Picture a binding surface that asks for two opposite things at once. Greasy side chains offer themselves for packing, but acidic ones sit among them, and each of those carries a negative charge that wants a partner or at least no rival. A binder here has to bury hydrophobic surface without leaving charge stranded. That is the problem posed by our target, glycine cleavage system protein H from Bacteroidota, a small protein that shuttles reaction intermediates on a lipoyl arm. The binder is an antibody Fv, with a heavy chain, HC, and a light chain, LC. Everything I describe, complexes and outcomes alike, comes from computation; nobody has measured binding here.

Here is the target: MIYYTTSHEWIHFQTIEATIGITSFRLAGVKQIKGIEFVRVYGFKKRREVLANIQFDNSRFQVRMPVDGNIISINDVDLLVSQNLLLTRPESEGWLVKILVSQPCPRTGLIPLEEYNSIIPLDQKGFPR

And here is the starting antibody: VH: EVQLQESGPSLVKPSQTLSLTCSVTGDSVSSNDWSWIRKFPGNKLEYMGYIIYSGKGIYHPSLKSRISITRDTSKNQYYLQLNSVTTEDTATYYCASKDLYVWGAGTTVTVSS VL: DIVLTQSPATLSVTPGDSVSLSCRASQSVYMNLHWYQQKSHESPRLLIKYASYLESGIPSRFSGSGSGTDFTLSINSVETEDFGMYFCQQSPSSLFTFGGGTKLEIK

Predicted starting complex, target first:
């Protein structure tokens, strides 16, 4: 089960665990990732807390927790070793963190793919999809 | 179900290269990350390193100058090479998934003149 | 390296006893502490992941607790099949480390 946020995070629920990353739409037009800074990695974070800062050129954007959870893994080694991984495979091998999902886990702000696609202006912003 | 089996020599002379093979069944070697662990006499375990899906190896800093982990997708195997071994490399060697949820049976390697 | 110190080194018990095994980390590993059992002539087997989450197929007499630096594996009413070595392992470091182990043996 994969859900999305209006701030371009995806979350893939896998029983008590979930994998979190950013969508290819958020990275449309980006040519180079300058850096990825994970923020207060490992431990509990609330929904909407910043989990990472992505830097490209002179810009950056924040990646936020889609749900409450404990960060248990970060993809720092793979992303360091393969610097283009986030740009080329952001919705698969370019994941950012894995979490243990809070119990109970409110799904507030999570939308399915069809709804996510309906809110993204494809051609006007230069973001595909 | 995923199964792992180590194979290779049980005796290696000092200064030689230790070469071990892990045969993977029930999964593709290219669809996961795979590791090597060793258990010294006295029950000390050491996580030696792993190979990621792209084929690159990530190694313990103390072994970095003499370790190599590689794979062969056509044989569904991955490999350990440890160069310039000494008697201190005598251990039982295990292949395992990167996150250690499945382990091979282990193979004991003695380094002795 | 994050050092994991297990105690006691050996624990001699009679089947039916309840026991606790300790693992202490040299720095916080948050909840990223895992427990393994290794019986004679077998490879290690994952029992508990992330301090307290029982792995599928592991009997409910096993439980784990703790966070940060101090962790405990508990076995309620030890059975004869439980004798062997127990190891803790941390995963926040990209290269995992193990504790020195606790041997659970029959009294």
């Amino acid at each position: 089960m994969i859900y999305y946020t209006t701030s371009h995070e995806w979350i893939h629920f896998q029983t008590i665990e979930a994998t979190i990353g950013i969508t290819s739409f958020r990275l449309a037009g980006v040519k180079q990732i300058k850096g990825i800074e994970f923020v207060r990695v490992y431990g509990f974070k609330k929904r909407r807390e910043v989990l990472a800062n992505i830097q490209f050129d002179n810009s950056r954007f924040q990646v936020r927790m889609p749900v409450d959870g404990n960060i248990i893994s970060i993809n720092d080694v793979d992303l360091l070793v393969s610097q283009n991984l986030l740009l080329t495979r952001p919705e698969s091998e370019g994941w950012l963190v894995k979490i243990l999902v809070s119990q109970p886990c409110p799904r507030t702000g999570l939308i399915p793919l069809e709804e996510y696609n309906s809110i993204i202006p494809l051609d006007q912003k230069g973001f595909p999809r | 179900e995923v199964q792992l089996q180590e194979s290779g020599p049980s005796l290696v002379k000092p200064s030689q290269t230790l070469s071990l093979t892990c045969s993977v069944t029930g999964d593709s070697v290219s669809s996961n990350d795979w590791s090597w662990i060793r258990k010294f006499p006295g029950n000390k375990l050491e996580y030696m390193g792993y190979i990621i899906y792209s084929g690159k190896g990530i190694y313990h800093p103390s072994l970095k100058s003499r370790i190599s982990i590689t794979r062969d997708t056509s044989k569904n195997q991955y490999y350990l090479q440890l160069n310039s071994v000494t008697t201190e490399d005598t251990a039982t060697y295990y292949c395992a998934s990167k996150d250690l949820y499945v382990w091979g049976a282990g193979t004991t390697v003695t380094v002795s003149s | 390296d994050i050092v994991l110190t297990q105690s006691p080194a050996t624990l001699s018990v009679t089947p039916g006893d309840s026991v606790s095994l300790s693992c202490r980390a040299s720095q916080s590993v948050y909840m990223n502490l895992h427990w393994y059992q290794q019986k004679s002539h077998e490879s290690p087997r994952l029992l508990i992941k992330y301090a307290s989450y029982l792995e599928s197929g592991i009997p409910s007499r096993f439980s784990g607790s703790g966070s940060g630096t101090d962790f405990t594996l508990s076995i309620n009413s030890v059975e004869t099949e439980d004798f062997g070595m127990y190891f803790c392992q941390q995963s926040p470091s990209s290269l995992f480390t193990f504790g020195g182990g606790t041997k659970l043996e029959i009294k």

Residues are counted straight along each chain, not by an antibody numbering scheme. On the target, the site combines a helical stretch, D76 to L85, with strand residues such as I72 and L100, and loop residues such as Y42 and E93. In the starting model, HC mostly covers the helical side, while LC reaches Y42, I72 and L100. Each variant is compared with the running best, and only a variant that beats it is carried forward.

The first variant carries two HC mutations, D33->Q / S54->V, in CDR-H1 and CDR-H2. For this pair, predicted binding to the target is higher, so both mutations are carried forward. Before the change, binder D33 sits close to target D78, negative beside negative. Q33 is neutral and forms a hydrogen bond with D78. At position 54, serine only grazes target S82, while valine packs against it. Relief of the charge clash probably helps, but the two mutations arrive together, so neither can claim the gain yet.

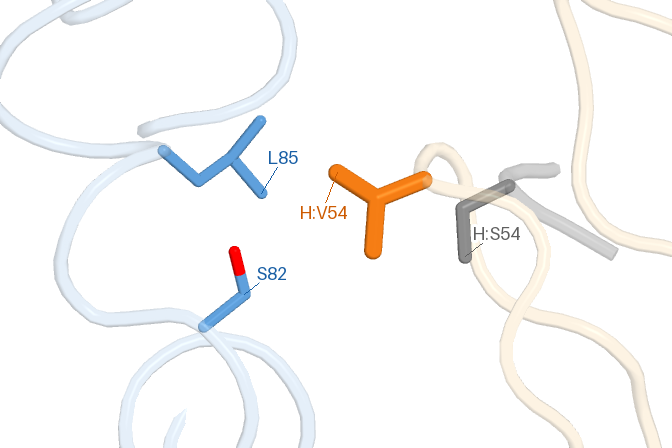
Close-up of HC S54->V near target residues S82 and L85, with the old side chain in gray, the new one in orange and the target in blue. Dashes in these pictures mark polar contacts in a single prediction; only those that persist from model to model count as bonds in the text.

Next we move to LC, with M31->V in CDR-L1 and P92->I in CDR-L3. M31->V / P92->I appears to improve binding to the target, by prediction, and this pair joins the running best. M31 packs on target N70, I72 and L100; the shorter V31 touches the same three only lightly. P92 packs on target Y42 and also bonds to it through its backbone. I92 keeps the packing, though that backbone hydrogen bond is absent from this model. Elsewhere, HC Y101 gains a hydrogen bond to target E17. The local contacts look thinner, if anything, so they don't really explain the gain, and we can't divide it between the two mutations.

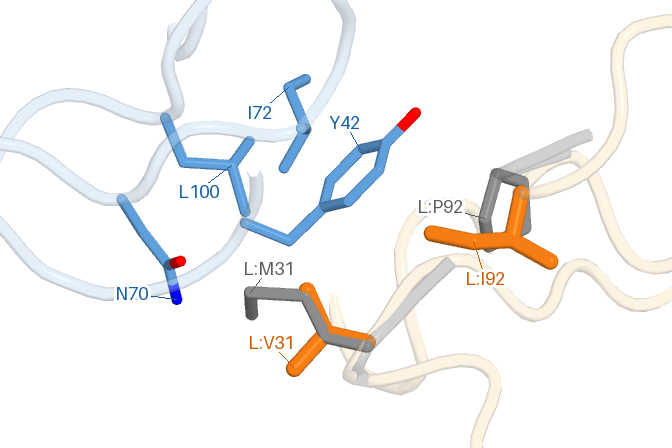
Close-up of LC M31->V / P92->I around target residues Y42, N70, I72 and L100.

Back in CDR-H2, the next variant is HC Y53->P / V54->S. Together these mutations likely disfavor complex formation, and the running best stays as it was. Y53 packs on target E93, and P53 still does. V54 packs on target S82, and S54 falls back to a light touch. Proline offers less side-chain surface than tyrosine, which may be part of the loss, but this variant alone can't separate position 53 from position 54.

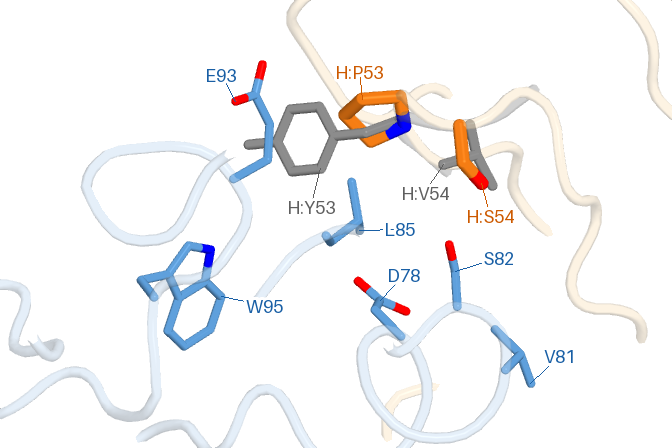
Close-up of HC Y53->P / V54->S, with target residues S82, L85 and E93 among those drawn.

Now two LC positions that share a neighbor, Y30->W in CDR-L1 and I92->Y in CDR-L3. In the Y30->W / I92->Y variant, the predicted bond with the target is much weaker than in the running best, and neither mutation is kept. The contact list gives little warning. Y30 packs on target Y42, and W30 packs on Y42 and also G43. I92 packs on Y42, and so does Y92. One possible reading is crowding, since both new side chains are larger and both crowd toward the same tyrosine, but the contacts themselves don't show it.

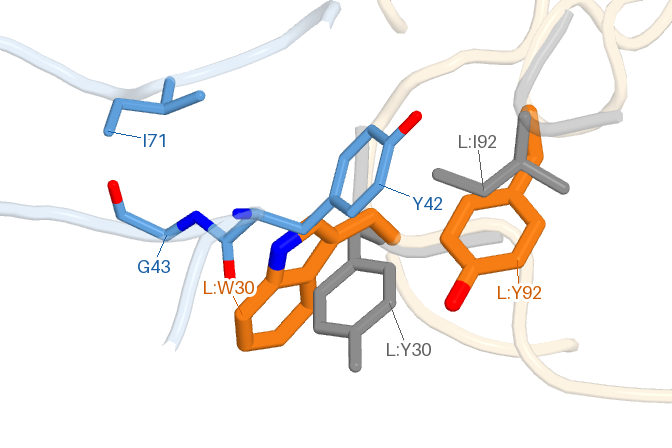
Close-up of LC Y30->W / I92->Y around target residues Y42 and G43.

The next variant changes a tyrosine in each chain, and both happen to be numbered 50: HC Y50->N in CDR-H2 and LC Y50->Q in CDR-L2. For this pair, predicted binding to the target is much lower, and the running best stands. HC Y50 has only a slight contact with target V77, and N50 has no steady contact at all. LC Y50 packs on target I72 and L100, and Q50 still reaches both. HC Y53 even picks up packing on target D78. The likely trouble is that both changes trade an aromatic ring for a smaller, polar amide, a poorer match for hydrophobic neighbors. Which tyrosine matters more remains open.

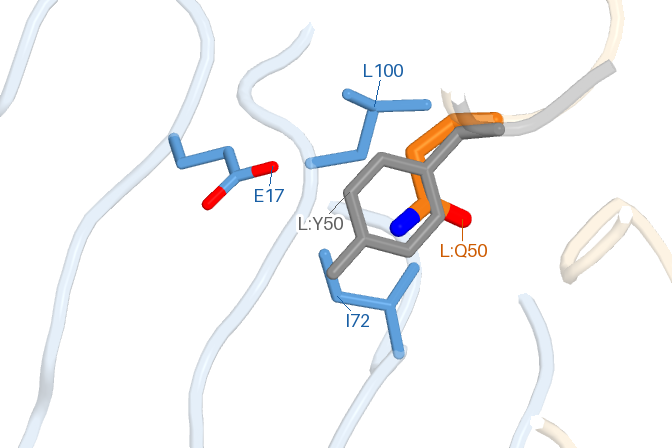
Close-up of LC Y50->Q beside target residues E17, I72 and L100.

Here is a single mutation, LC V31->Y in CDR-L1. V31->Y appears to impair binding to the target in the prediction, so V31 stays. V31 lightly touches target N70, I72 and L100. Y31 keeps only a light touch on N70 and loses the two hydrophobic residues. More side chain has bought less contact, and I'd infer that the bulky ring isn't easily accommodated in this spot.

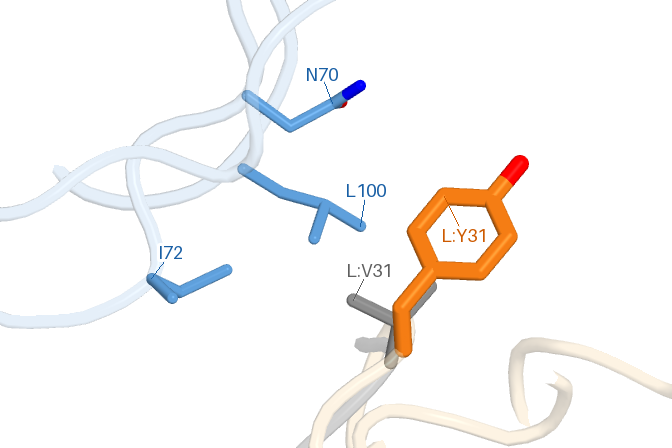
Close-up of LC V31->Y near target residues N70, I72 and L100.

The next variant swaps isoleucine for leucine in both chains: HC I52->L in CDR-H2 and LC I92->L in CDR-L3. I52->L / I92->L likely leaves complex formation about unaffected, on the computed evidence, and the running best is unchanged. I52 packs on target D78 and V81; L52 packs on V77 and V81 instead. I92 and L92 both pack on target Y42. HC V54 loses its packing on S82 along the way. Leucine and isoleucine have the same size and similar greasiness, which fits the near-even result.

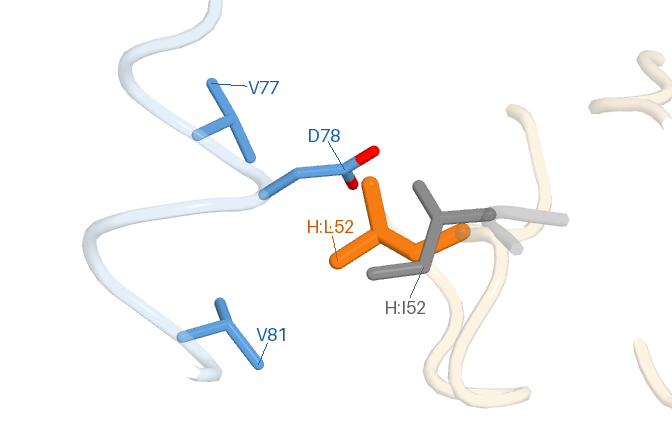
Close-up of HC I52->L with target residues V77, D78 and V81.

Next, HC Y53->F, a mutation in CDR-H2 that removes one hydroxyl group and nothing else. In the Y53->F variant, the predicted bond with the target is about as strong as in the running best, which stays in place. Both Y53 and F53 pack on target E93. The ring survives and the hydroxyl doesn't, so the hydroxyl is probably not doing essential work here.

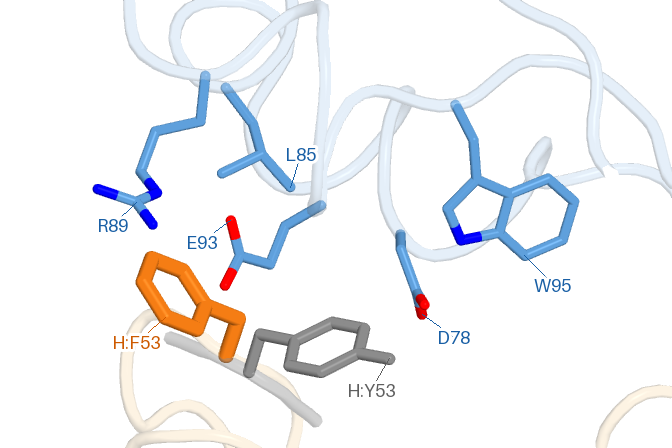
Close-up of HC Y53->F with target residues L85, R89 and E93 among those drawn.

Now HC V54->S by itself, which puts the original CDR-H2 serine back. For V54->S, predicted binding to the target is roughly steady, and V54 is retained. V54 packs on target S82; S54 makes a hydrogen bond to it instead, while HC I52 loses its packing on V81. A polar contact seems to stand in for a greasy one. This also sheds light on two earlier pairs. It hints that D33->Q did more than S54->V in the first variant, and that Y53->P cost more than V54->S in the third, though mutations in pairs need not simply add up.

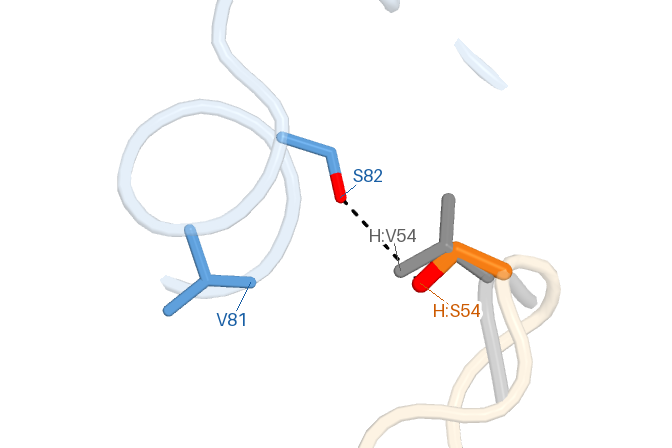
Close-up of HC V54->S beside target residues V81 and S82.

The next mutation is LC N32->F in CDR-L1. N32->F appears to impair binding to the target badly, by prediction, so N32 remains. In the running best, the N32 side chain hydrogen-bonds to the backbone of target I72. For F32, the model doesn't settle on a trustworthy arrangement, so there are no new contacts to interpret. What we can say is that a phenylalanine side chain cannot make that hydrogen bond, and its loss is a plausible cause.

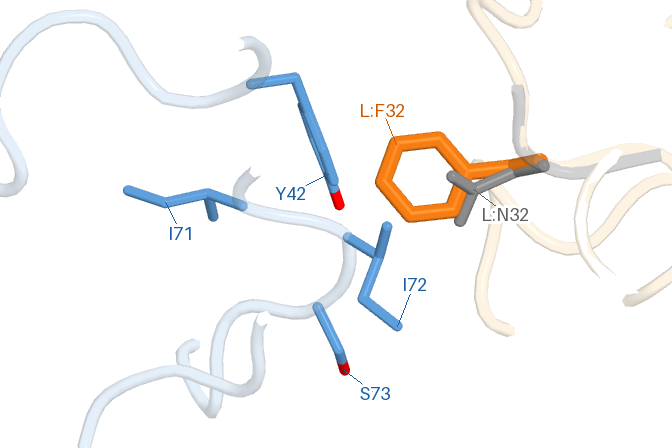
Close-up of LC N32->F laid onto the earlier design's pose, near target residues Y42, I72 and S73.

Two conservative changes in CDR-H2 follow, HC I52->V / K56->R. They likely leave complex formation about unaffected, as modelled, and they are not carried forward. I52 packs on target D78 and V81; V52 keeps only D78. K56 packs on V81, while the R56 side chain hydrogen-bonds to the V81 backbone. Position 52 stays greasy and position 56 stays positive, which probably explains why so little changes.

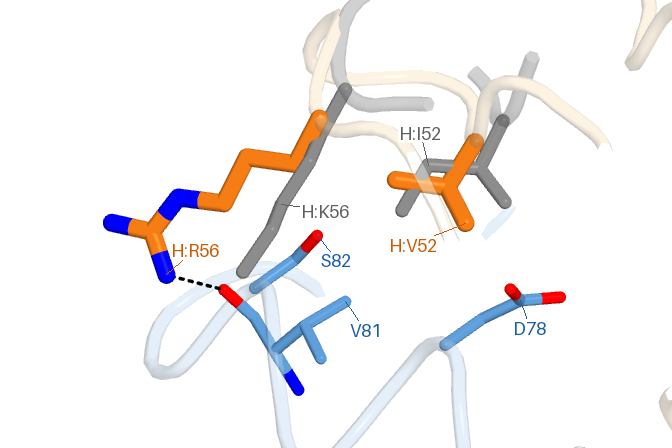
Close-up of HC I52->V / K56->R over target residues D78, V81 and S82.

Staying in CDR-H2, we take HC V54->Y / I58->E. In the V54->Y / I58->E variant, the predicted bond with the target is weaker than in the running best, which carries on unchanged. V54 packs on target S82, and Y54 reaches both S82 and L85. I58 packs on V77, and so does E58. HC Y101 loses its hydrogen bond to target E17. A likely suspect is the new negative charge at 58, since V77 sits between D76 and D78, but no variant tests it apart from Y54.

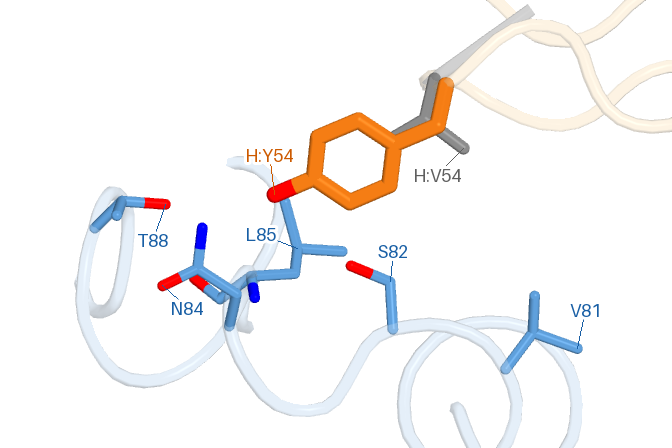
Close-up of HC V54->Y around target residues S82 and L85.

Over to LC and CDR-L3, with S94->K alone. For S94->K, predicted binding to the target is higher, and K94 enters the running best. S94 only brushes target V77. K94 packs on V77, forms a salt bridge with D76, and its side chain hydrogen-bonds to the backbone of I74. A positive charge meeting an acidic residue is the natural explanation, and because the mutation is alone, the gain belongs to it.

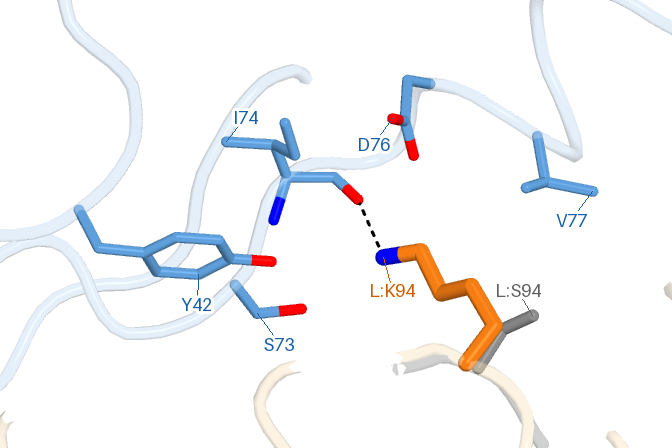
Close-up of LC S94->K with target residues I74, D76 and V77.

With K94 in place, the next variant is HC Y53->S / I58->V, again in CDR-H2. Y53->S / I58->V appears to impair binding to the target, by prediction, and the running best holds. Y53 now packs on target L85, R89 and E93 and hydrogen-bonds to R89. S53 instead bonds to E93 through both backbone and side chain. I58 packs on V77; V58 packs on V81. HC Q33 and HC Y50 gain hydrogen bonds, to E93 and D78, yet HC I52 loses V81, HC V54 loses S82 and LC K94 loses its salt bridge with D76. The lost tyrosine surface probably isn't repaid by the extra polar contacts, though the pair leaves the blame shared.

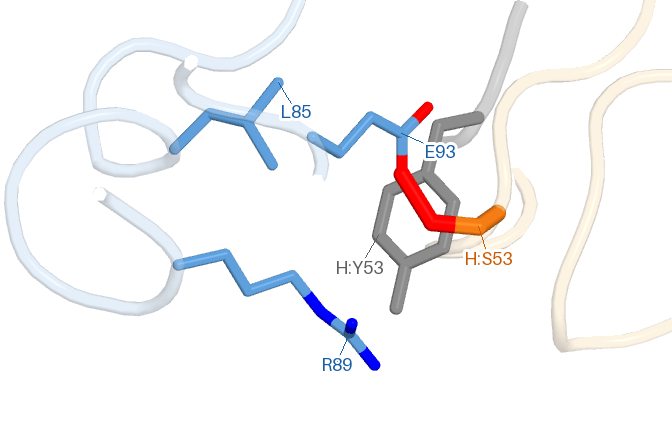
Close-up of HC Y53->S beside target residues L85, R89 and E93.

That completes the series. The overall best is the variant that added K94, with HC D33->Q / S54->V and LC M31->V / P92->I / S94->K relative to the start. It is predicted to bind far better than the starting antibody, and its modelled interface is a confident one.

The final antibody: VH: EVQLQESGPSLVKPSQTLSLTCSVTGDSVSSNQWSWIRKFPGNKLEYMGYIIYVGKGIYHPSLKSRISITRDTSKNQYYLQLNSVTTEDTATYYCASKDLYVWGAGTTVTVSS VL: DIVLTQSPATLSVTPGDSVSLSCRASQSVYVNLHWYQQKSHESPRLLIKYASYLESGIPSRFSGSGSGTDFTLSINSVETEDFGMYFCQQSISKLFTFGGGTKLEIK

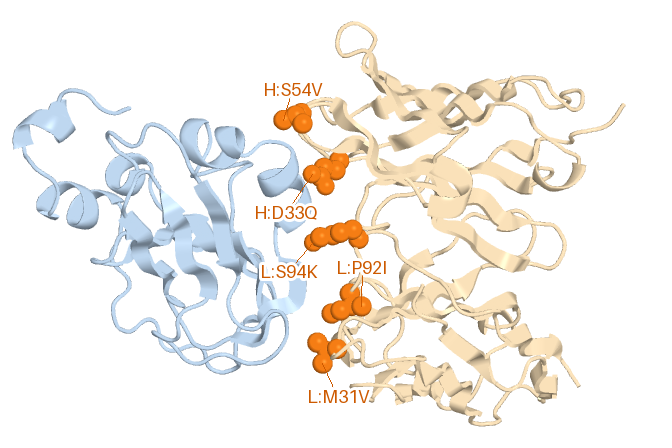
The whole final complex, with the target in pale blue, the binder in pale orange and the side chains that differ from the start as orange spheres.

So what does this target want from a binder? On its acidic helical side, the predictions favor neutral or positive partners. HC 33 suits a neutral, hydrogen-bonding glutamine facing D78, and LC 94 suits a lysine that can pair with D76; that second lesson is the cleaner one. HC 56 accepts lysine or arginine near V81. Avoid adding negative charge here, with the caution that glutamate at HC 58 was only tried alongside another change.

Around V77, V81 and L85, keep HC 52 aliphatic; isoleucine, leucine and valine all look acceptable. HC 58 seems best left as isoleucine, though its alternatives came only in pairs. HC 53 wants an aromatic ring, tyrosine or phenylalanine, and both variants with a smaller residue there fared worse. HC 54 is forgiving between valine and serine.

On the LC side, keep N32 for its hydrogen bond to I72, and keep position 31 small enough to avoid tyrosine's bulk. Beside Y42, isoleucine or leucine suits position 92, while larger rings at 30 and 92 together are best avoided. Tyrosine at LC 50 looks worth keeping against I72 and L100, though its replacement was never tested alone. The broad lesson is to match charge on the acidic residues, keep greasy surface on the greasy ones, and not to assume that a bigger side chain or a longer list of contacts means a better binder.